# Pairing Charge and Packing at a Mixed Protein Surface

How does a binder grip a surface where acids, bases, small polar groups and greasy side chains sit side by side? On this target, Glu50 and Glu88 lie close to Arg46, Lys91 and Lys6, while Leu47, Leu49 and Met81 offer hydrophobic patches between them. A charge that suits one neighbour may offend the next.

The target is the archaeal signal recognition particle 19 kDa protein, part of the machinery that directs newly made proteins to membranes. Structures and outcomes alike were computed, never measured in a laboratory.

Target sequence: MKQPGKRVIWPANLDSTKSREEGRKLAKGLAVQAPRLEEINEAATRLSLEAEVAAGKSRPRSWWEKGGYVILPKNDARTTMLRSLASEIKKIRAAKSSQEKTRK

The binder is an antibody Fv, numbered sequentially along each chain.

Starting design: VH: EVQLVESGGVLVKPGGSLKLSCAASGFTFSDYSMSWVRQTPEKRLEWVATILKDGSTTYYTDDVKGRFTVSRDNARNNLFLQMSHLRSEDTGIYYCSRNGLFQSIDFWGRGTTLTVSS VL: DIQMTQSPTSLSVSVGETVTITCRISENIVPLVAWYQQKEGKSPQLLVYATDNLADGVPSRFSGSGSGTQYSLKINSLQSEDFGNYYCQHSYNFRMTFGGGTKVEIK

Backbone model:
């Protein structure tokens, strides 16, 4: 669902496990495996993006999947925004993995 | 035409209080996060505070926490900075700013000059 | 906290020269850097946002680049109207940080 002046970001948009027909909007090598809505929201916060989360919503072309979406400001830097979100999710995951290796 | 016009900057003594105002026009004020950024006499830019478009989420640089309060009136298109316990280090030009993507500043006001001196 | 180190602090250049200003960020995050120009007696103005996106109305002789911890603003064929101060900026977790500034003087 799109609103004027805003852009909807679905988890599939960043998902390396999805084809472009299934909604991926980023080259597979730049994308993230099965990103969760909470990871997208955390990444948006770190990038200082004002995000609105809409849980339990589905994309029109995959109405049977109800993972929700994130609403971000509409802009001319969409590719940069998607790439930065994916990269930040990877950094969040890497930091979590390092913490698990060092915990007692 | 986007305009941001700050006011309220004056000479005050250390320990004093002051409220800065910014009148916004030419855009939908409630759609934007807004910030205060100050420029020191040495020409350095220092972020002071940000208020998100919801009017309740605020962020402050550590130096001003507990002394400054940022607020906004979305109905009247005003941004405010309430300052107390002013120090000489608070001296500078205070800019009202409209924040764009990734909290870049896509429009800066004219600035209002605050001098904190004995 | 995140620190931004901008270099050089100043330069003196002739019209037509190419200028590069560098900003280094203290942590390996995904920073999206903005650049501002401030002419004498004026407010700053946005040149570049999100590292390499030119703001509307900015001449194409300006460009931004960078990744990781190092970011640059490049001015190709500097013009007489380009003198002034230049600042980099980053925001992370809604907290802004500015570089110390670079004064560009025209010979």
């Amino acid at each position: 669902m799109k609103q004027p002046g805003k852009r909807v970001i679905w988890p599939a948009n960043l998902d390396s496990t999805k084809s472009r027909e299934e909604g991926r909007k980023l080259a597979k090598g730049l994308a993230v495996q099965a990103p969760r809505l909470e990871e997208i929201n955390e990444a948006a916060t770190r990038l200082s993006l004002e995000a609105e989360v809409a849980a339990g919503k589905s994309r029109p072309r995959s109405w049977w999947e109800k993972g929700g979406y994130v609403i971000l400001p509409k802009n001319d830097a969409r590719t940069t925004m998607l790439r930065s979100l994916a990269s930040e999710i990877k950094k969040i995951r890497a930091a979590k993995s390092s913490q698990e290796k060092t915990r007692k | 035409e986007v305009q941001l016009v700050e006011s309220g900057g004056v000479l005050v003594k250390p320990g004093g209080s002051l409220k800065l105002s910014c009148a916004a026009s030419g855009f939908t004020f409630s759609d934007y996060s807004m910030s205060w950024v100050r420029q020191t006499p040495e020409k350095r830019l220092e972020w002071v505070a940000t208020i998100l478009k919801d009017g309740s989420t605020t962020y402050y640089t550590d130096d001003v926490k507990g002394r400054f309060t940022v607020s906004r009136d979305n109905a009247r298109n005003n941004l405010f900075l309430q300052m107390s316990h002013l120090r000489s280090e608070d001296t500078g030009i205070y800019y009202c700013s409209r924040n764009g993507l990734f909290q870049s500043i896509d429009f800066w006001g004219r600035g209002t000059t605050l001098t904190v001196s004995s | 906290d995140i620190q931004m180190t901008q270099s050089p602090t100043s330069l003196s250049v002739s019209v037509g020269e190419t200028v590069t200003i560098t900003c280094r960020i203290s942590e390996n995050i995904v920073p999206l850097v903005a650049w501002y120009q401030q002419k004498e007696g004026k407010s700053p103005q946005l040149l570049v946002y999100a590292t390499d996106n030119l703001a509307d109305g900015v001449p194409s002789r300006f460009s931004g680049s960078g990744s990781g911890t190092q970011y640059s603003l490049k001015i190709n064929s500097l013009q007489s109207e380009d003198f002034g101060n230049y600042y980099c900026q980053h925001s992370y977790n809604f907290r802004m940080t500015f570089g110390g500034g670079t004064k560009v003087e025209i010979k």

In the starting model, heavy-chain Leu52 and Lys53 met Glu50, and heavy-chain Phe102 packed on Leu47, Leu49 and Met81. Light-chain residues 91 to 94 lined the stretch from Thr45 to Glu50. Each design below was compared with the incumbent, the best design so far.

## Heavy Tyr52; light Lys29, Lys92 and His95

This design put tyrosine in place of heavy-chain Leu52 and, in the light chain, lysine in place of Ile29, lysine in place of Tyr92 and histidine in place of Arg95. It was predicted to weaken binding greatly, so the incumbent stayed. Leu52 had packed on Glu50, Ile29's backbone had hydrogen-bonded to Lys91, and Tyr92 had packed on Arg46 and hydrogen-bonded to Glu88; Arg95 was only near Ser48. The model no longer placed any of the four reliably. One possible reason is that a lysine at 29 brought like charge towards Lys91.

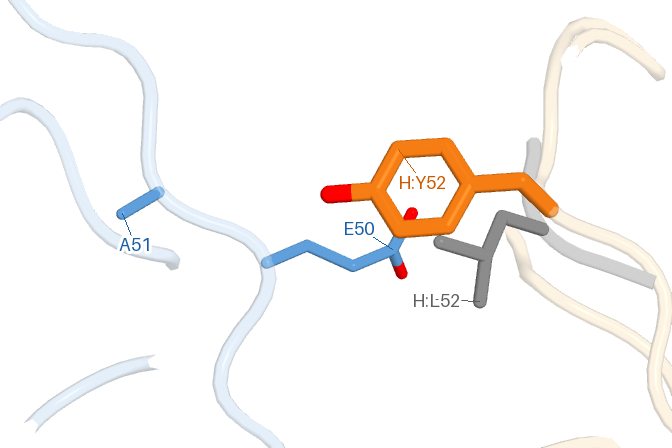
Tyrosine in place of heavy-chain Leu52, laid onto the earlier pose (old side chain gray, new orange), with target Glu50 and Ala51 in blue. Throughout, dashed lines are the polar contacts of just the one model drawn; only those that persist from model to model count as bonds in the text.

## Heavy Arg53; light Asn30

Here arginine took the place of heavy-chain Lys53 in CDR-H2, and asparagine that of light-chain Val30 in CDR-L1. The modelled interface improved, and this design became the incumbent. Arg53 kept the backbone hydrogen bond and packing on Glu50 and added a salt bridge, a sensible match of opposite charges. Asn30 gave up Val30's packing on Leu47, Ser84 and Lys91. Elsewhere, the side chain of heavy-chain Gln103 gained a hydrogen bond to the backbone of Ser48, while light-chain Asn28 lost its backbone bond to Lys91.

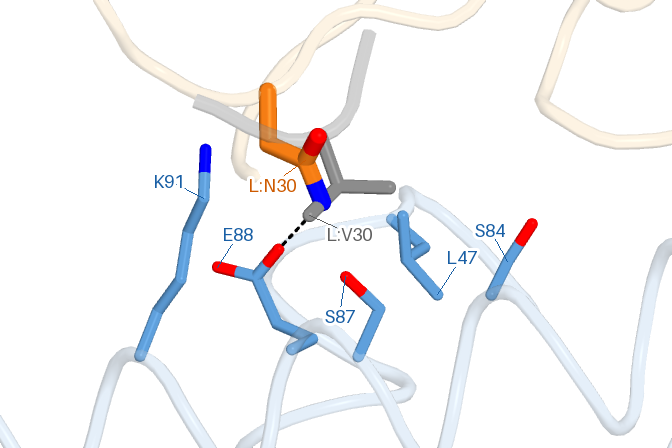
Asparagine in place of light-chain Val30, with target Leu47, Ser84, Ser87, Glu88 and Lys91.

## Heavy Ala100; light Tyr32

The next changes were alanine in place of heavy-chain Gly100 and tyrosine in place of light-chain Leu32. Predicted binding was about the same, and the incumbent stayed. Residue 100 had no steady target contact before or after. Tyr32 packed on Ser84, where Leu32 had only been nearby, but heavy-chain Leu101 lost its packing on Leu49 and Phe102 its packing on Met81. Perhaps these gains and losses offset each other.

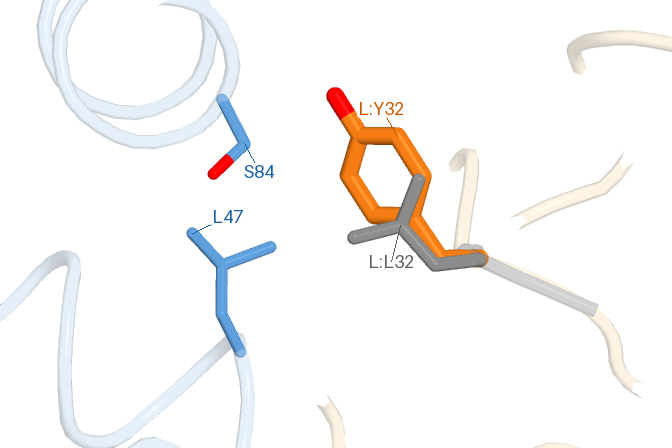
Tyrosine in place of light-chain Leu32, with target Leu47 and Ser84.

## Light Asp53 and Leu94

Two light-chain changes came together: aspartate in place of Asn53 in CDR-L2 and leucine in place of Phe94 in CDR-L3. The pair was predicted to destabilize the complex badly, and the incumbent stayed. Phe94 had packed on Thr45, Ser48, Leu49 and Glu50; Leu94 kept the backbone hydrogen bond to Ser48 but packed on that residue alone. Loss of the broad aromatic ring probably mattered. Heavy-chain Arg53 also lost its backbone bond to Glu50 and its packing there. Residue 53 of the light chain made only marginal contact either way.

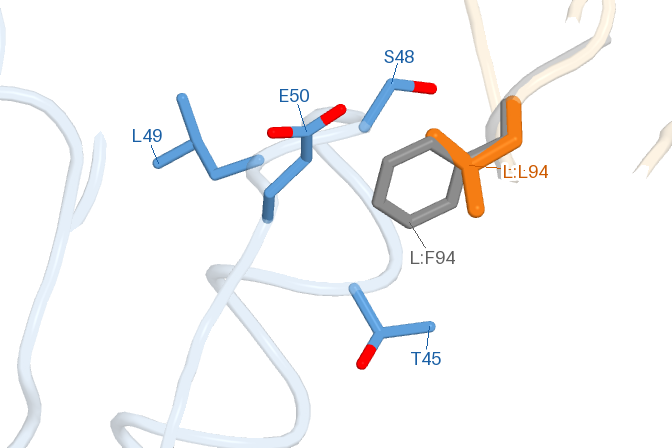
Leucine in place of light-chain Phe94, with target Thr45, Ser48, Leu49 and Glu50.

## Heavy Asn52; light Thr91

With asparagine in place of heavy-chain Leu52 and threonine in place of light-chain Ser91, the design was far inferior by the score. The incumbent stayed. Asn52 still packed on Glu50, but Thr91 packed on Ser48 where Ser91 had hydrogen-bonded to it. The whole pose shifted, and heavy-chain Arg53 lost its backbone bond and packing at Glu50. Threonine's extra bulk may have disturbed a tight spot, though the paired change leaves this open.

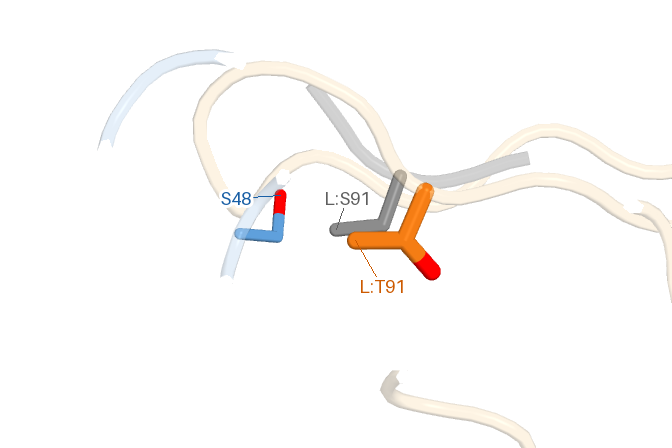
Threonine in place of light-chain Ser91, with target Ser48.

## Heavy Asn98; light His93

Asparagine replaced heavy-chain Arg98, and histidine replaced light-chain Asn93. Predicted binding was weaker, and the incumbent was kept. The contacts do not explain why: His93 preserved the backbone hydrogen bonds to Arg46 and Ser48 and added packing on Arg46, while Asn98 came near Met1, where Arg98 had touched nothing steadily.

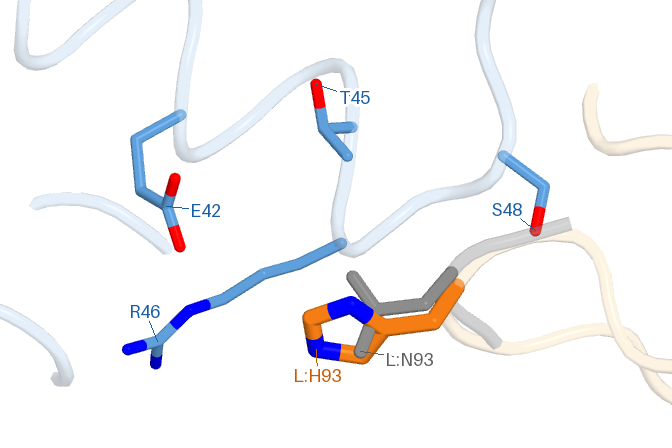
Histidine in place of light-chain Asn93, with target Glu42, Thr45, Arg46 and Ser48.

## Light Phe56 and Met94

This design carried phenylalanine in place of light-chain Asp56 and methionine in place of light-chain Phe94. The modelled interface deteriorated sharply, leaving the incumbent in place. Asp56 had formed a salt bridge with Lys2, which uncharged phenylalanine could not replace. Met94 kept the backbone bond to Ser48 but lost the packing on Thr45, Leu49 and Glu50. Either loss could have contributed.

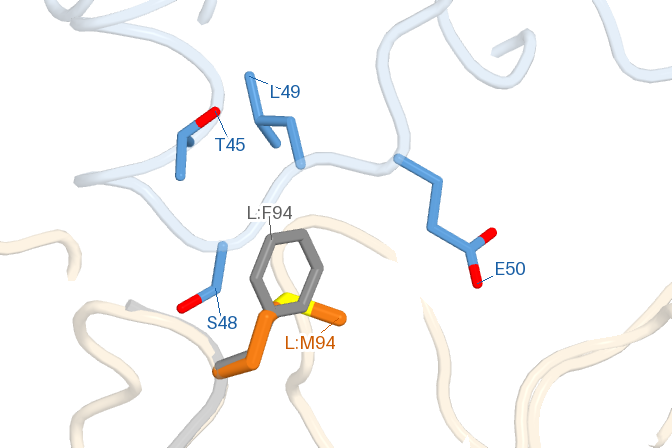
Methionine in place of light-chain Phe94, with target Thr45, Ser48, Leu49 and Glu50.

## Heavy Lys53 and Ile106; light Ser50 and Asp92

Four changes were combined: lysine in place of heavy-chain Arg53, isoleucine in place of heavy-chain Asp106, serine in place of light-chain Ala50 and aspartate in place of light-chain Tyr92. Predicted binding was much weaker, and the incumbent stayed. Lys53 retained the backbone bond and packing at Glu50 but not the salt bridge. Asp92 gained a backbone bond to Ser48 yet lost Tyr92's packing on Arg46, plausibly because it is smaller. Positions 50 and 106 had little or no contact.

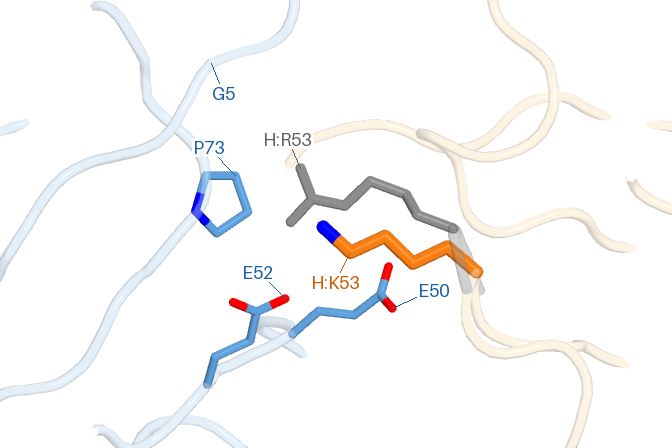
Lysine in place of heavy-chain Arg53, with target Gly5, Glu50, Glu52 and Pro73.

## Heavy Arg33 and Ser53; light Glu91 and Tyr94

Arginine replaced heavy-chain Ser33, serine replaced heavy-chain Arg53, glutamate replaced light-chain Ser91 and tyrosine replaced light-chain Phe94. The set was predicted to destabilize the complex strongly, so the incumbent remained. Ser33 and Arg53 had both engaged Glu50, Ser91 had hydrogen-bonded to Ser48, and Phe94 had packed from Thr45 to Glu50. None of the replacements was placed reliably. Uncharged serine could not have restored Arg53's salt bridge, but the four effects cannot be separated.

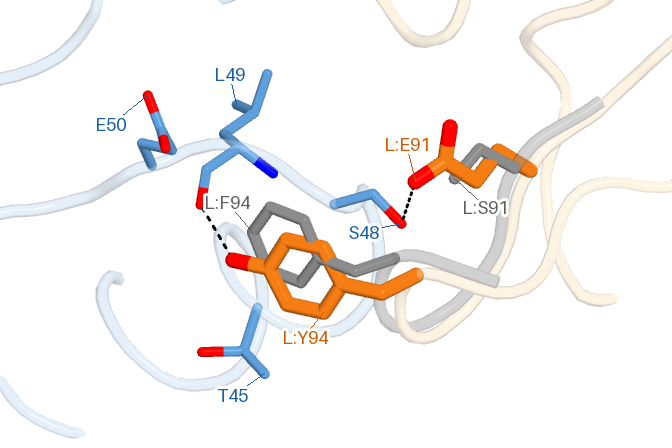
Tyrosine in place of light-chain Phe94 and glutamate in place of light-chain Ser91, with target Thr45, Ser48, Leu49 and Glu50.

## Heavy Ala52; light Phe32

Alanine in place of heavy-chain Leu52 was joined by phenylalanine in place of light-chain Leu32. By the score the result was far inferior, and the incumbent stayed. Leu52 had packed on Glu50, and Leu32 had sat near Leu47 and Ser84; neither new residue had a dependable position. Alanine's small size may have left too little to pack at 52.

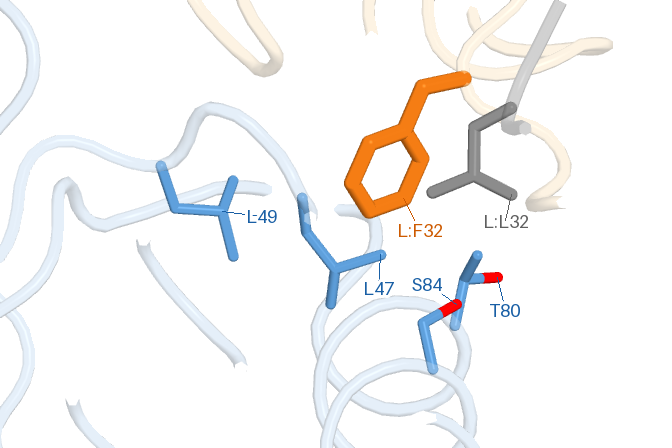
Phenylalanine in place of light-chain Leu32, with target Leu47, Leu49, Thr80 and Ser84.

## Heavy Lys53, Asn101 and Leu102; light Val30

Lysine replaced heavy-chain Arg53, asparagine replaced heavy-chain Leu101, leucine replaced heavy-chain Phe102 and valine replaced light-chain Asn30. This was predicted to weaken binding, and the incumbent was retained. The pose shifted. Lys53 only packed on Glu50, without the salt bridge or backbone bond. Asn101 kept Asn75 but lost Leu49, and Leu102 traded Leu47 and Leu49 for Asn75. Val30 regained packing on Leu47. The lost charge pairing at 53 is one plausible contributor.

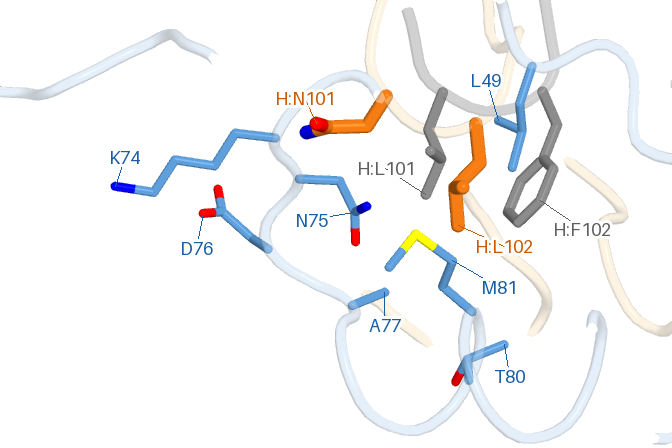
Leucine in place of heavy-chain Phe102 and asparagine in place of Leu101, with target Leu49, Lys74, Asn75, Asp76, Ala77, Thr80 and Met81.

## Light Asp28 and Glu91

Aspartate in place of light-chain Asn28 and glutamate in place of light-chain Ser91 made a design predicted to bind far more weakly. The incumbent stayed. Asp28 remained merely close to Lys91, as Asn28 had been. Glu91 packed on Ser48 but lost Ser91's hydrogen bond; its greater size and charge may fit poorly there. Heavy-chain Phe102 exchanged Leu47 for Thr80, and Leu101 lost Leu49.

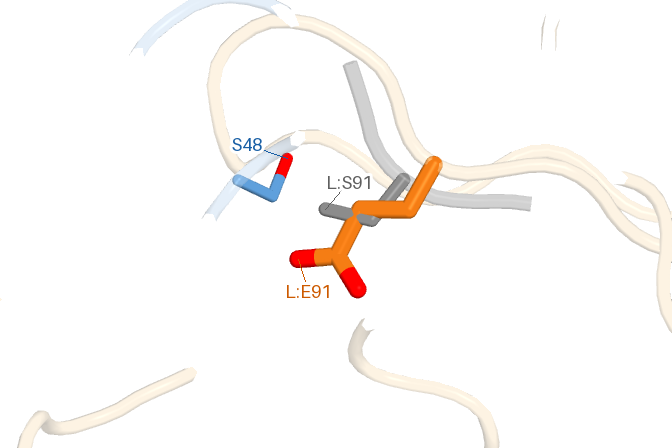
Glutamate in place of light-chain Ser91, with target Ser48.

## Heavy Ile52 and Ile106

Both changes were in the heavy chain: isoleucine in place of Leu52 and isoleucine in place of Asp106. The score hardly moved, and the incumbent stayed. Ile52 packed on Glu50 as Leu52 had, which fits their similar size and greasiness. Residue 106 had no steady target contact in either form. Heavy-chain Tyr32 lost its packing on Pro4, with no evident cost.

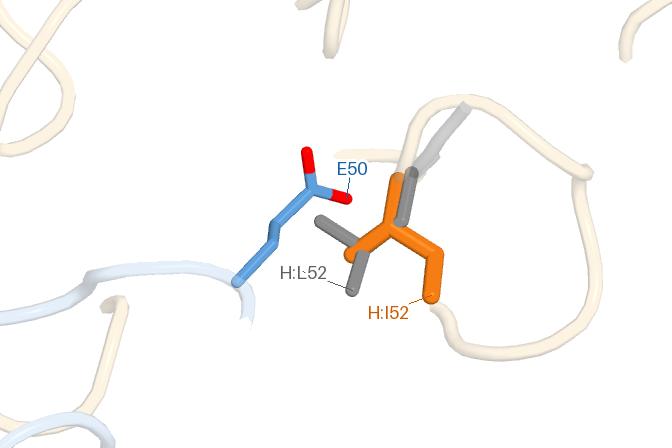
Isoleucine in place of heavy-chain Leu52, with target Glu50.

## Heavy Gln101; light Lys53

Glutamine took the place of heavy-chain Leu101 in CDR-H3, and lysine that of light-chain Asn53 in CDR-L2. Together they were predicted to strengthen binding, and this design became the incumbent. Leu101 had packed on Leu49 and Asn75. Gln101 packed on Asn75 and Asp76, and hydrogen-bonded to both the side chain and backbone of Asp76, a polar match leucine cannot make. Lys53 packed on Ala77, and heavy-chain Phe102 gained Asn75 and Ala77 while losing Leu47.

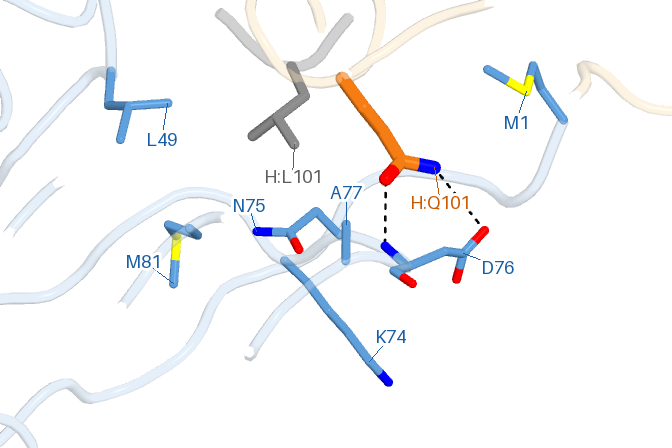
Glutamine in place of heavy-chain Leu101, with target Met1, Leu49, Lys74, Asn75, Asp76, Ala77 and Met81.

## Heavy Ser54, Pro99 and Gly103; light Arg92

Serine replaced heavy-chain Asp54, proline replaced heavy-chain Asn99, glycine replaced heavy-chain Gln103 and arginine replaced light-chain Tyr92. The modelled interface improved again, and the design became the incumbent. Tyr92's hydrogen bond to Glu88 gave way to a salt bridge from Arg92, a likely benefit of opposite charge, although Arg92 also sat near like-charged Arg46. Gly103 gave up Gln103's contacts with Ser48. Heavy-chain Arg53 regained its backbone bond to Glu50, while Ser33 lost its own. Residues 54 and 99 had no steady contact.

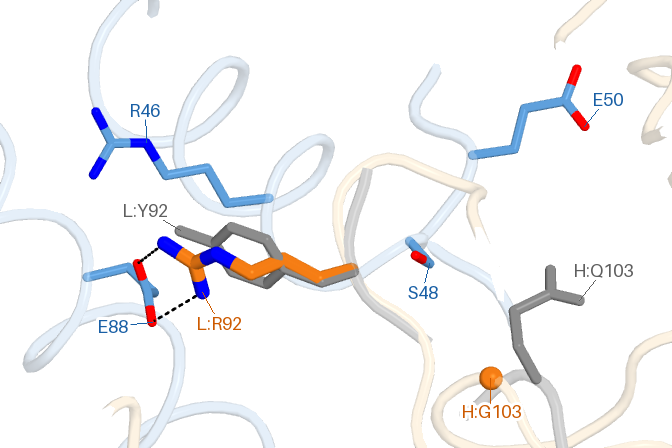
Arginine in place of light-chain Tyr92 and glycine in place of heavy-chain Gln103, with target Arg46, Ser48, Glu50 and Glu88.

## Heavy Asn53; light Asn94

Asparagine went in place of both heavy-chain Arg53 and light-chain Phe94. Predicted binding was much weaker, and the incumbent stayed. Asn53 made no steady contact, losing everything Arg53 had held at Glu50. Asn94 kept the backbone bond to Ser48 but none of Phe94's packing. Lost charge and lost aromatic bulk are both plausible causes.

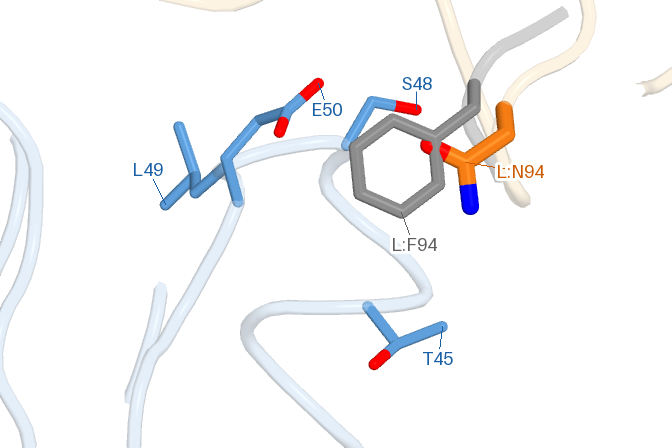
Asparagine in place of light-chain Phe94, with target Thr45, Ser48, Leu49 and Glu50.

## The final design

The best design overall was the one that introduced light-chain Arg92, predicted to be far superior to the start.

Final design: VH: EVQLVESGGVLVKPGGSLKLSCAASGFTFSDYSMSWVRQTPEKRLEWVATILRSGSTTYYTDDVKGRFTVSRDNARNNLFLQMSHLRSEDTGIYYCSRPGQFGSIDFWGRGTTLTVSS VL: DIQMTQSPTSLSVSVGETVTITCRISENINPLVAWYQQKEGKSPQLLVYATDKLADGVPSRFSGSGSGTQYSLKINSLQSEDFGNYYCQHSRNFRMTFGGGTKVEIK

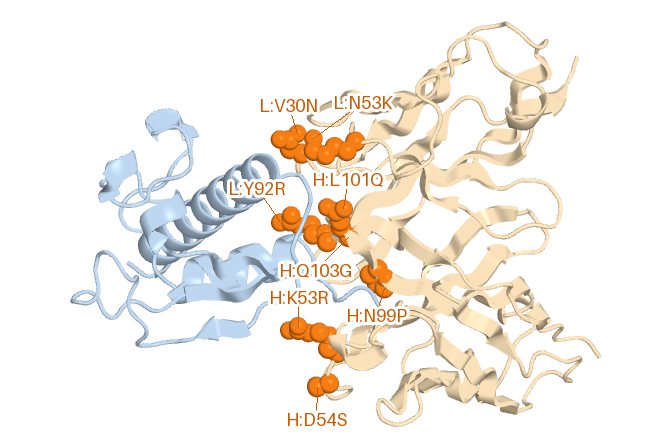
The whole final complex, target pale blue and binder pale orange, with side chains that differ from the start as orange spheres.

## What this target wants from a binder

No change at a contact position was tested alone, so these lessons are what the predictions favor, not proven rules. At heavy-chain 53 they favor arginine, whose positive charge answers Glu50; designs with lysine, serine or asparagine there all fell behind. At heavy-chain 52, leucine or isoleucine served about equally, whereas tyrosine, asparagine and alanine appeared only in much weaker designs.

Light-chain 94 calls for phenylalanine's broad packing from Thr45 to Glu50. Leucine, methionine, asparagine and tyrosine all came with large predicted losses, even when the backbone bond to Ser48 survived. Light-chain 91 favors small serine over threonine or glutamate.

Near Asp76, glutamine at heavy-chain 101 offers polar contacts, with Phe102 packing alongside. Near Glu88, arginine at light-chain 92 looks promising, though both arrived in company. Avoid trading away charge pairs or aromatic bulk, and do not assume that keeping a backbone bond will preserve predicted binding.